# Shaping a minibinder for a Vibrio DNA transformation protein

The target is a DNA transformation protein from Vibrio, possibly a single domain of it: MRAALEVAKAERETQAQAKPDRLKDLPNLRLATERMLKKAGIDTVESLQTLGSVEAYKAVQRTHTAEVSLELLWALEGAIEGKHWSVIPQNRRDELLRHL

The starting design is a 78-residue minibinder: QNDYEILSEFYKEEDIEELMNEVKEKVKKGYISLNSDLDEIVKFLVGIDLIGFSSKKKAKIVKKVLREKFKEVLKELQ

Folding the sequences together gives this model.
Amino acid sequence: MRAALEVAKAERETQAQAKPDRLKDLPNLRLATERMLKKAGIDTVESLQTLGSVEAYKAVQRTHTAEVSLELLWALEGAIEGKHWSVIPQNRRDELLRHL
Amino acid sequence: QNDYEILSEFYKEEDIEELMNEVKEKVKKGYISLNSDLDEIVKFLVGIDLIGFSSKKKAKIVKKVLREKFKEVLKELQ
Repeated sequence: MRAALEVAKAERETQAQAKPDRLKDLPNLRLATERMLKKAGIDTVESLQTLGSVEAYKAVQRTHTAEVSLELLWALEGAIEGKHWSVIPQNRRDELLRHL
Repeated sequence: QNDYEILSEFYKEEDIEELMNEVKEKVKKGYISLNSDLDEIVKFLVGIDLIGFSSKKKAKIVKKVLREKFKEVLKELQ
């Protein structure tokens, strides 16, 4: 029972390392996040990587009608770096916050 | 404001179809079983969407609606 979810988690890690074509397939990102990024003009993995996490976060803030949490900023940085958002160290987070 | 209006802040109908198809595919591949914890399925498929974009109140509503939709998909696959 639990083994099926563990295999799914392993599959997600493999996808993150493979540089996928769609935003929702990057680490940390899923379908609605992909939609919000596209609404903000960030259509591709390459455009997210070029723009960077801080500017992508700001773009979503400007176009989204509800509040956007800082967890999105961490998720975007992790997606660009190919890492789960939880492993981003505090000094990197502080640096990102200074550029908001 | 009803639950489906809140859901639509995150997902169009085509997105819902894509999520439902993803559940079906993971069952087909053996990653999800009919006995899998619905809360874990929701967390796996949409967790950041809820954390990044919503109040806790709206997130609970969206999670509830998706749980019911995923439950229906699992029943169809019996």

The site includes the target's N-terminal helix, a stretch from R30 to M36 that mixes positive and nonpolar side chains, and the region around H64 and S69. From here on, target residues are labelled as such, and all others are the binder's.

Every structure and binding effect here is computed; nothing is measured. Each variant is built on the reference, the best design so far, and compared with it. Mutations carry forward only when a variant becomes the reference.

## Around target L31 and R35, and out to the edges

How do L19→V and N35→F alter the interaction with the target? The predicted interaction is diminished. In the starting design, L19 rests against target L31 and the loop residue N35 against target M1. The variant has no reliable pose. Valine may be too short to reach target L31, but the bulky phenylalanine could also be responsible.

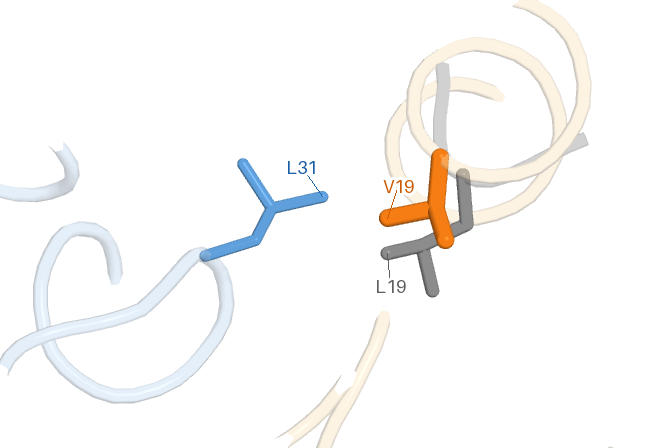
L19→V overlaid on the reference pose beside target L31, with the old side chain gray, the new one orange and the target blue. The close-ups each come from a single predicted structure, whose polar contacts are dashed; the text counts only contacts that most of the models share.

How do E14→H and D15→W affect the thermodynamic favourability of binding? It is predicted to fall sharply. Both sit in the binder's second helix, where E14 has no steady partner, while D15 touches target L31 and forms a salt bridge with target R35. Tryptophan cannot keep that charge pair, a plausible cause, though the variant's placement is uncertain.

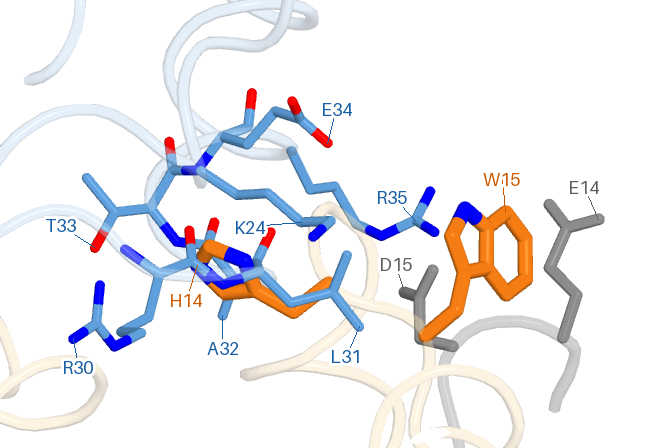
D15→W and E14→H overlaid on the reference pose, near target L31, E34 and R35.

Would swapping in D15→S and F53→Y be an upgrade for binding? No, it is a large predicted downgrade, with no dependable pose. Serine removes the charge facing target R35. F53 nestles among target T33, M36, V60, H64, V68 and L72, a largely nonpolar pocket that may not suit tyrosine's hydroxyl. Either mutation could explain the loss.

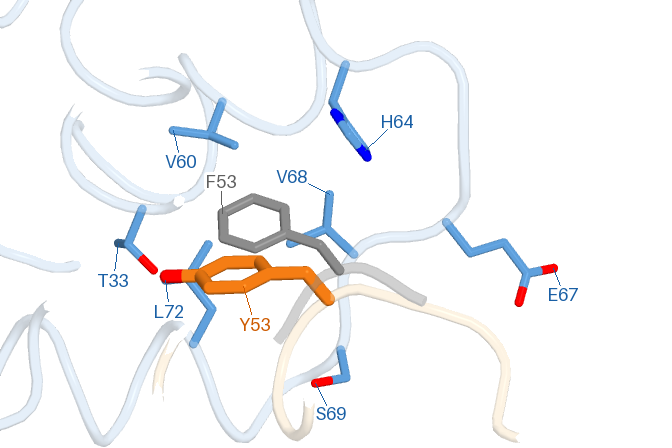
F53→Y overlaid on the reference pose, among target T33, V60, H64, V68 and L72.

What do D15→H and D49→G do to the interaction? It is greatly diminished in the prediction, and no clear pose emerges. D49, in the fourth helix, hydrogen-bonds to the backbone of target A32 and T33 and to that threonine's side chain. Glycine cannot supply those bonds and tends to loosen helices, while histidine gives up the salt bridge to target R35.

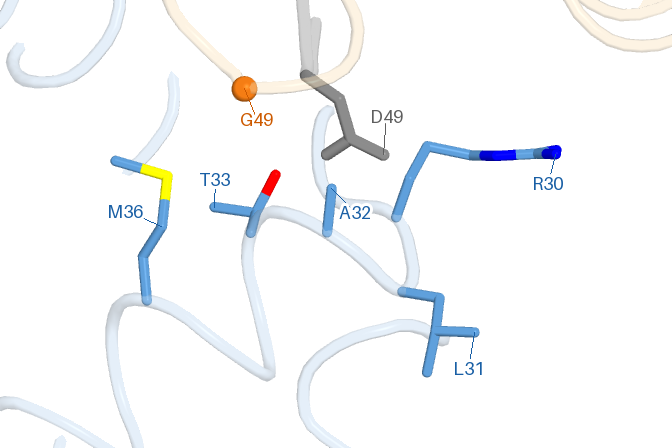
D49→G beside target R30, A32 and T33.

Does binding become more or less favourable with F10→Q and I32→E? Computed favourability drops steeply. F10 only grazes target A32, R35 and M36, and I32 only grazes target L5, so the contacts do not explain the size of the loss. The variant cannot be placed reliably; perhaps these nonpolar residues support the binder's own fold.

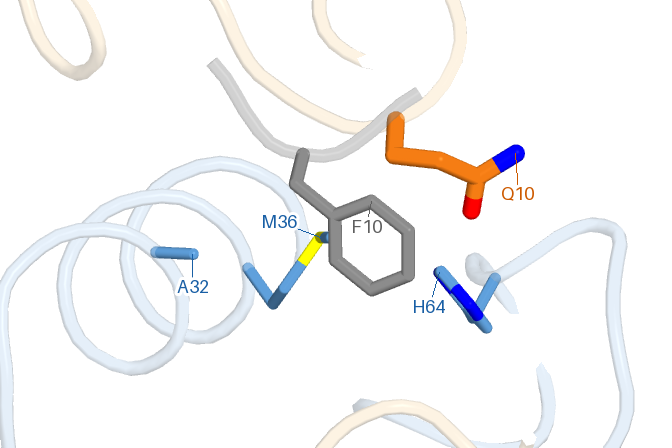
F10→Q overlaid on the reference pose, near target A32, M36 and H64.

Suppose someone swaps in E14→Q and L19→A: is that an upgrade? No, the prediction is a downgrade, with an unresolved pose. E14 has no lasting contact to lose, whereas L19 leans on target L31. Both valine and alanine at position 19 accompany losses, suggesting that leucine's reach matters, though neither is tested alone.

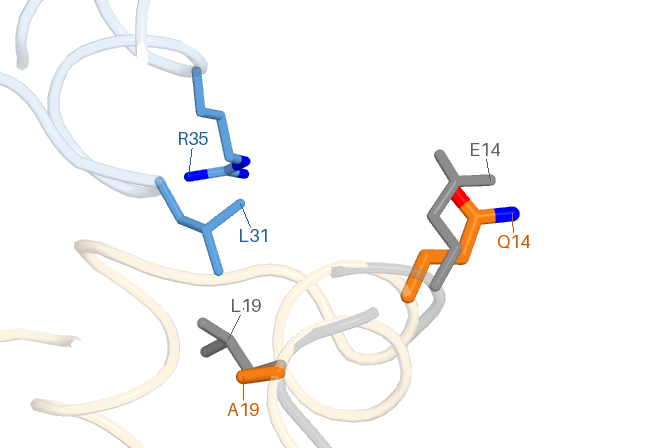
L19→A and E14→Q beside target L31 and R35.

How does the interaction respond to E14→T and S33→V? It is predicted to weaken. E14 lacks a stable partner and the loop residue S33 merely brushes target M1. With no trustworthy pose for the variant, the contacts leave this result unexplained.

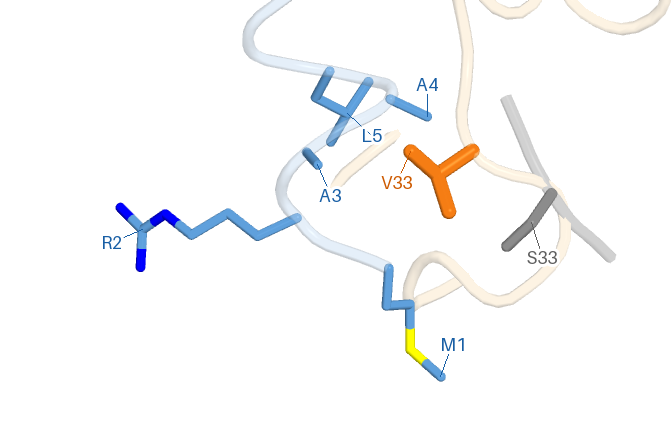
S33→V overlaid on the reference pose, near target M1 through L5.

## The target's R30–T33 backbone and N-terminal helix

How is the favourability of binding affected by K26→Y and D49→E? It rises greatly in the prediction, and this variant becomes the reference. K26, in the second helix, has no steady contact, but Y26 lies against target A8. E49 keeps the aspartate's hydrogen bonds and adds one to the backbone of target R30, plausibly through its longer reach. The two mutations' contributions cannot be separated.

Elsewhere, E14 gains a salt bridge with target R35, E22 gains one with target K24, and S54 hydrogen-bonds to the backbone of target E67. F53 loses touch with target V60 and L72.

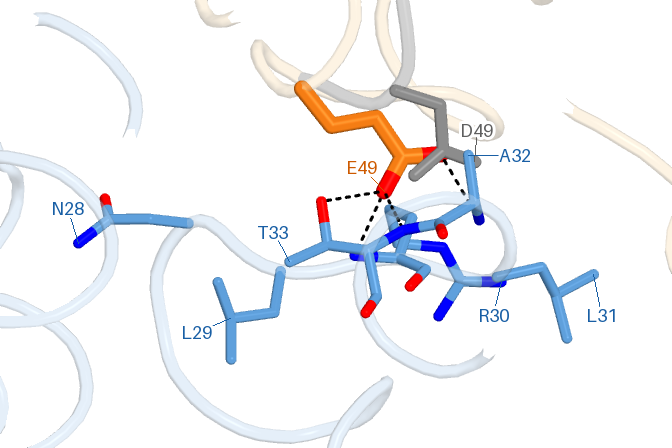
D49→E beside target N28 through T33.

Would K29→H and L45→Y upgrade this new reference? No, they are a predicted downgrade. K29 forms a salt bridge with target E11, which histidine does not keep. The backbone of L45 hydrogen-bonds to target R30, whereas Y45 only skims target R12 and R30. The hydrogen bonds from Y31 to target E11 and from S54 to target E67 also disappear.

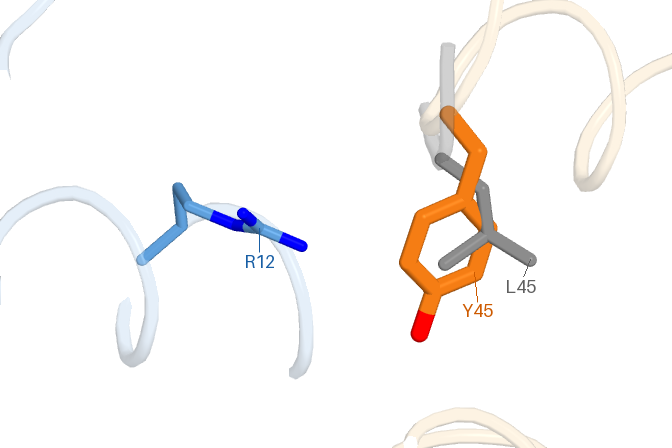
L45→Y beside target R12.

## The target's basic patch and flanking surfaces

How do F10→D and E18→K alter the interaction? The modelled interaction is much weaker, with no settled pose. In the reference, F10 contacts target M36, while E18 pairs with target R22 and touches target L31. Aspartate would put charge against a methionine, and lysine would face an arginine of like charge; both could hurt.

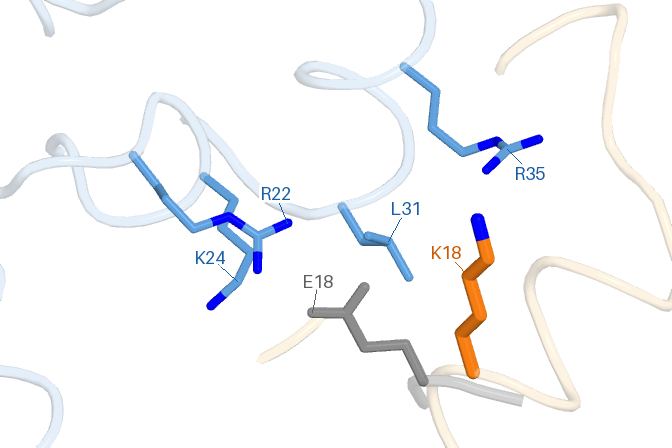
E18→K near target R22, K24, L31 and R35.

What happens to the favourability of binding with D15→N and F53→L? It is expected to go far down, and the pose is uncertain. Asparagine has roughly aspartate's shape but no charge for target R35, while leucine removes the ring lying against target M36 and H64. Every replacement of D15 accompanies a large loss, which points to its charge, although each comes with a second mutation.

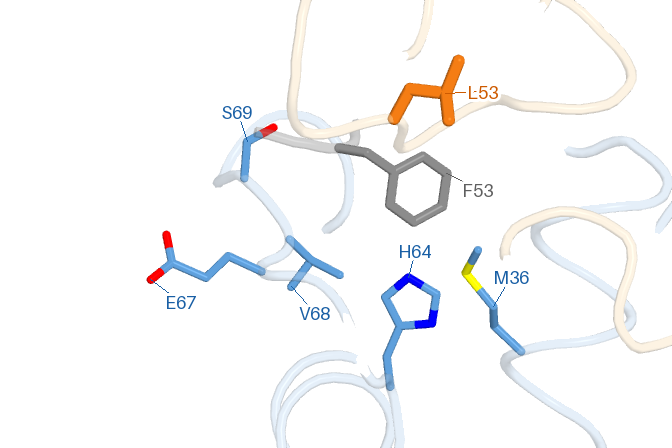
F53→L overlaid on the reference pose, near target M36, H64 and V68.

Suppose E18→W and F44→W go in: is binding upgraded? No, it is heavily downgraded in the prediction. F44, in the third helix, fits against target L5, A8, K9 and R12, but W44 hardly reaches target R30. W18 contacts target L31 and R35 but loses the salt bridge to target R22. The binder shifts, and E14 trades target R35 for target K39. The larger rings may not fit the original arrangement.

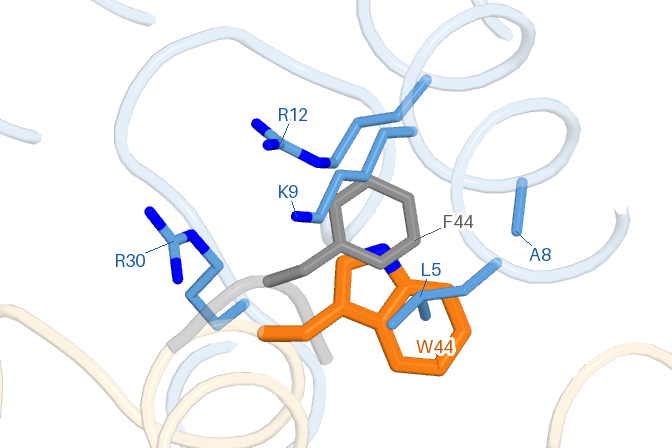
F44→W with target L5, A8, K9, R12 and R30.

## Target A8, E11 and partners across the site

What is the effect of Y26→A and S54→E on the interaction? It is predicted to diminish greatly. Y26 touches target A8 and S54 bonds to the backbone of target E67; neither replacement holds a contact. Alanine is probably too short, and glutamate may be repelled by target E67. The pose moves, and the salt bridges from E14 to target R35 and from E22 to target K24 are lost.

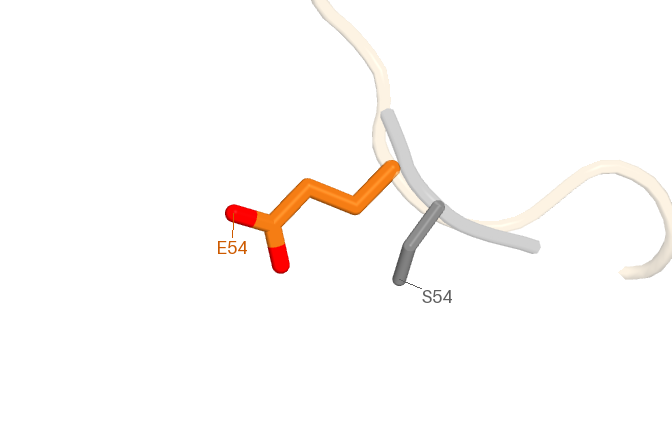
S54→E with the old binder overlaid on the new pose, and no target residue near enough to draw.

How do Y26→V and E49→K affect the favourability of binding? Computed favourability plunges, leaving no credible pose. Lysine cannot accept hydrogen bonds from the target backbone as E49 can, and it would bring positive charge near target R30. Valine may also fall short of target A8.

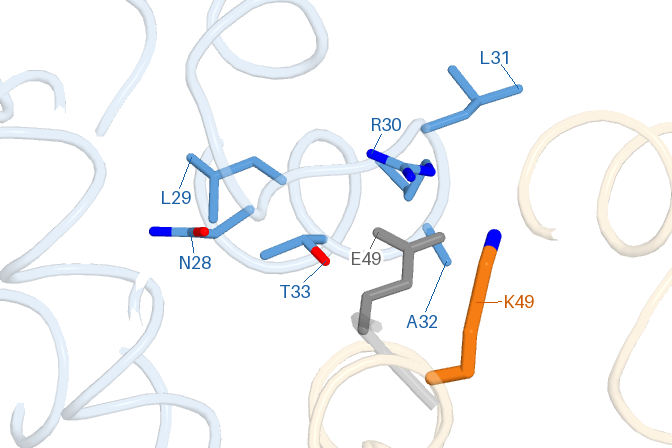
E49→K beside target R30, A32 and T33.

Would E14→W and Y26→Q be an upgrade? No, the prediction is a severe downgrade, without a well-defined pose. In this reference E14 pairs with target R35, which tryptophan cannot do by charge, and glutamine removes the ring on target A8. Alanine, valine and glutamine at position 26 all accompany large losses, consistent with a role for the ring, though none is isolated.

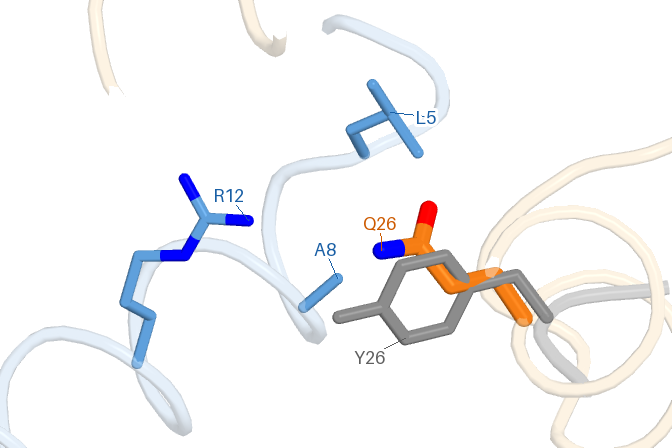
Y26→Q overlaid on the reference pose, near target L5, A8 and R12.

How do K12→E and Y31→R alter the interaction? The predicted interaction is enhanced, and this variant becomes the reference. Both positions lie in loops. E12 keeps the lysine's contact with target R35 and adds a salt bridge to target K39. R31 still lies against target V7 and A8, and replaces tyrosine's hydrogen bond to target E11 with a salt bridge. Better charge matching at either or both positions probably explains the gain, even though E18 now sits near the like-charged target E34.

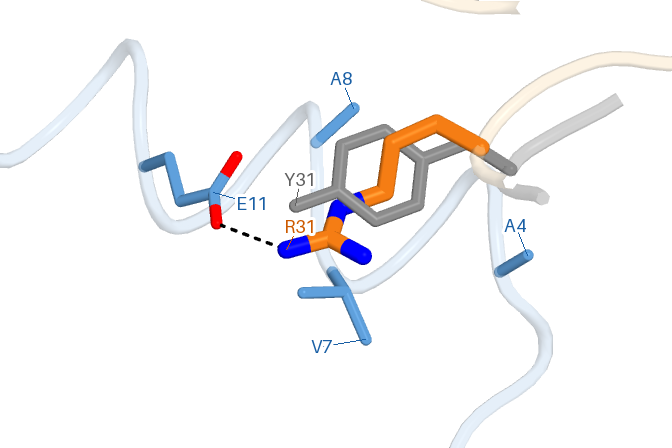
Y31→R beside target A4, V7, A8 and E11.

## The whole interface

The best design carries K12→E, K26→Y, Y31→R and D49→E. It has a confidently modelled interface and is predicted to bind far better than the start: QNDYEILSEFYEEEDIEELMNEVKEYVKKGRISLNSDLDEIVKFLVGIELIGFSSKKKAKIVKKVLREKFKEVLKELQ

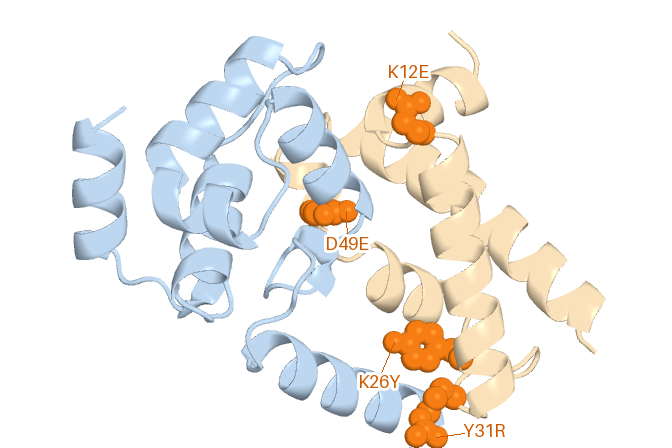
The final complex, with the target pale blue, the binder pale orange and the mutated side chains as orange spheres.

Because mutations come in pairs, lessons about single positions are inferences. The predictions favour an acidic face of E12, E14, D15, E18 and E22 opposite target K39, R35, R22, K24 and R30. Along the target's N-terminal helix, they favour arginine at 31 for target E11, tyrosine at 26 on target A8, and phenylalanine at 44. In the middle, they favour leucine at 19 against target L31 and glutamate at 49 to bond with the backbone of target R30, A32 and T33. Phenylalanine suits positions 10 and 53, near target M36 and H64.

The predictions argue against removing the charge at 15, placing lysine at 18 or 49, shortening 19 or 26, making 10 polar, or putting an acid at 54. Extra bulk is no shortcut either: larger rings at 44 and 53, and a new one at 45, all accompany weaker predicted binding.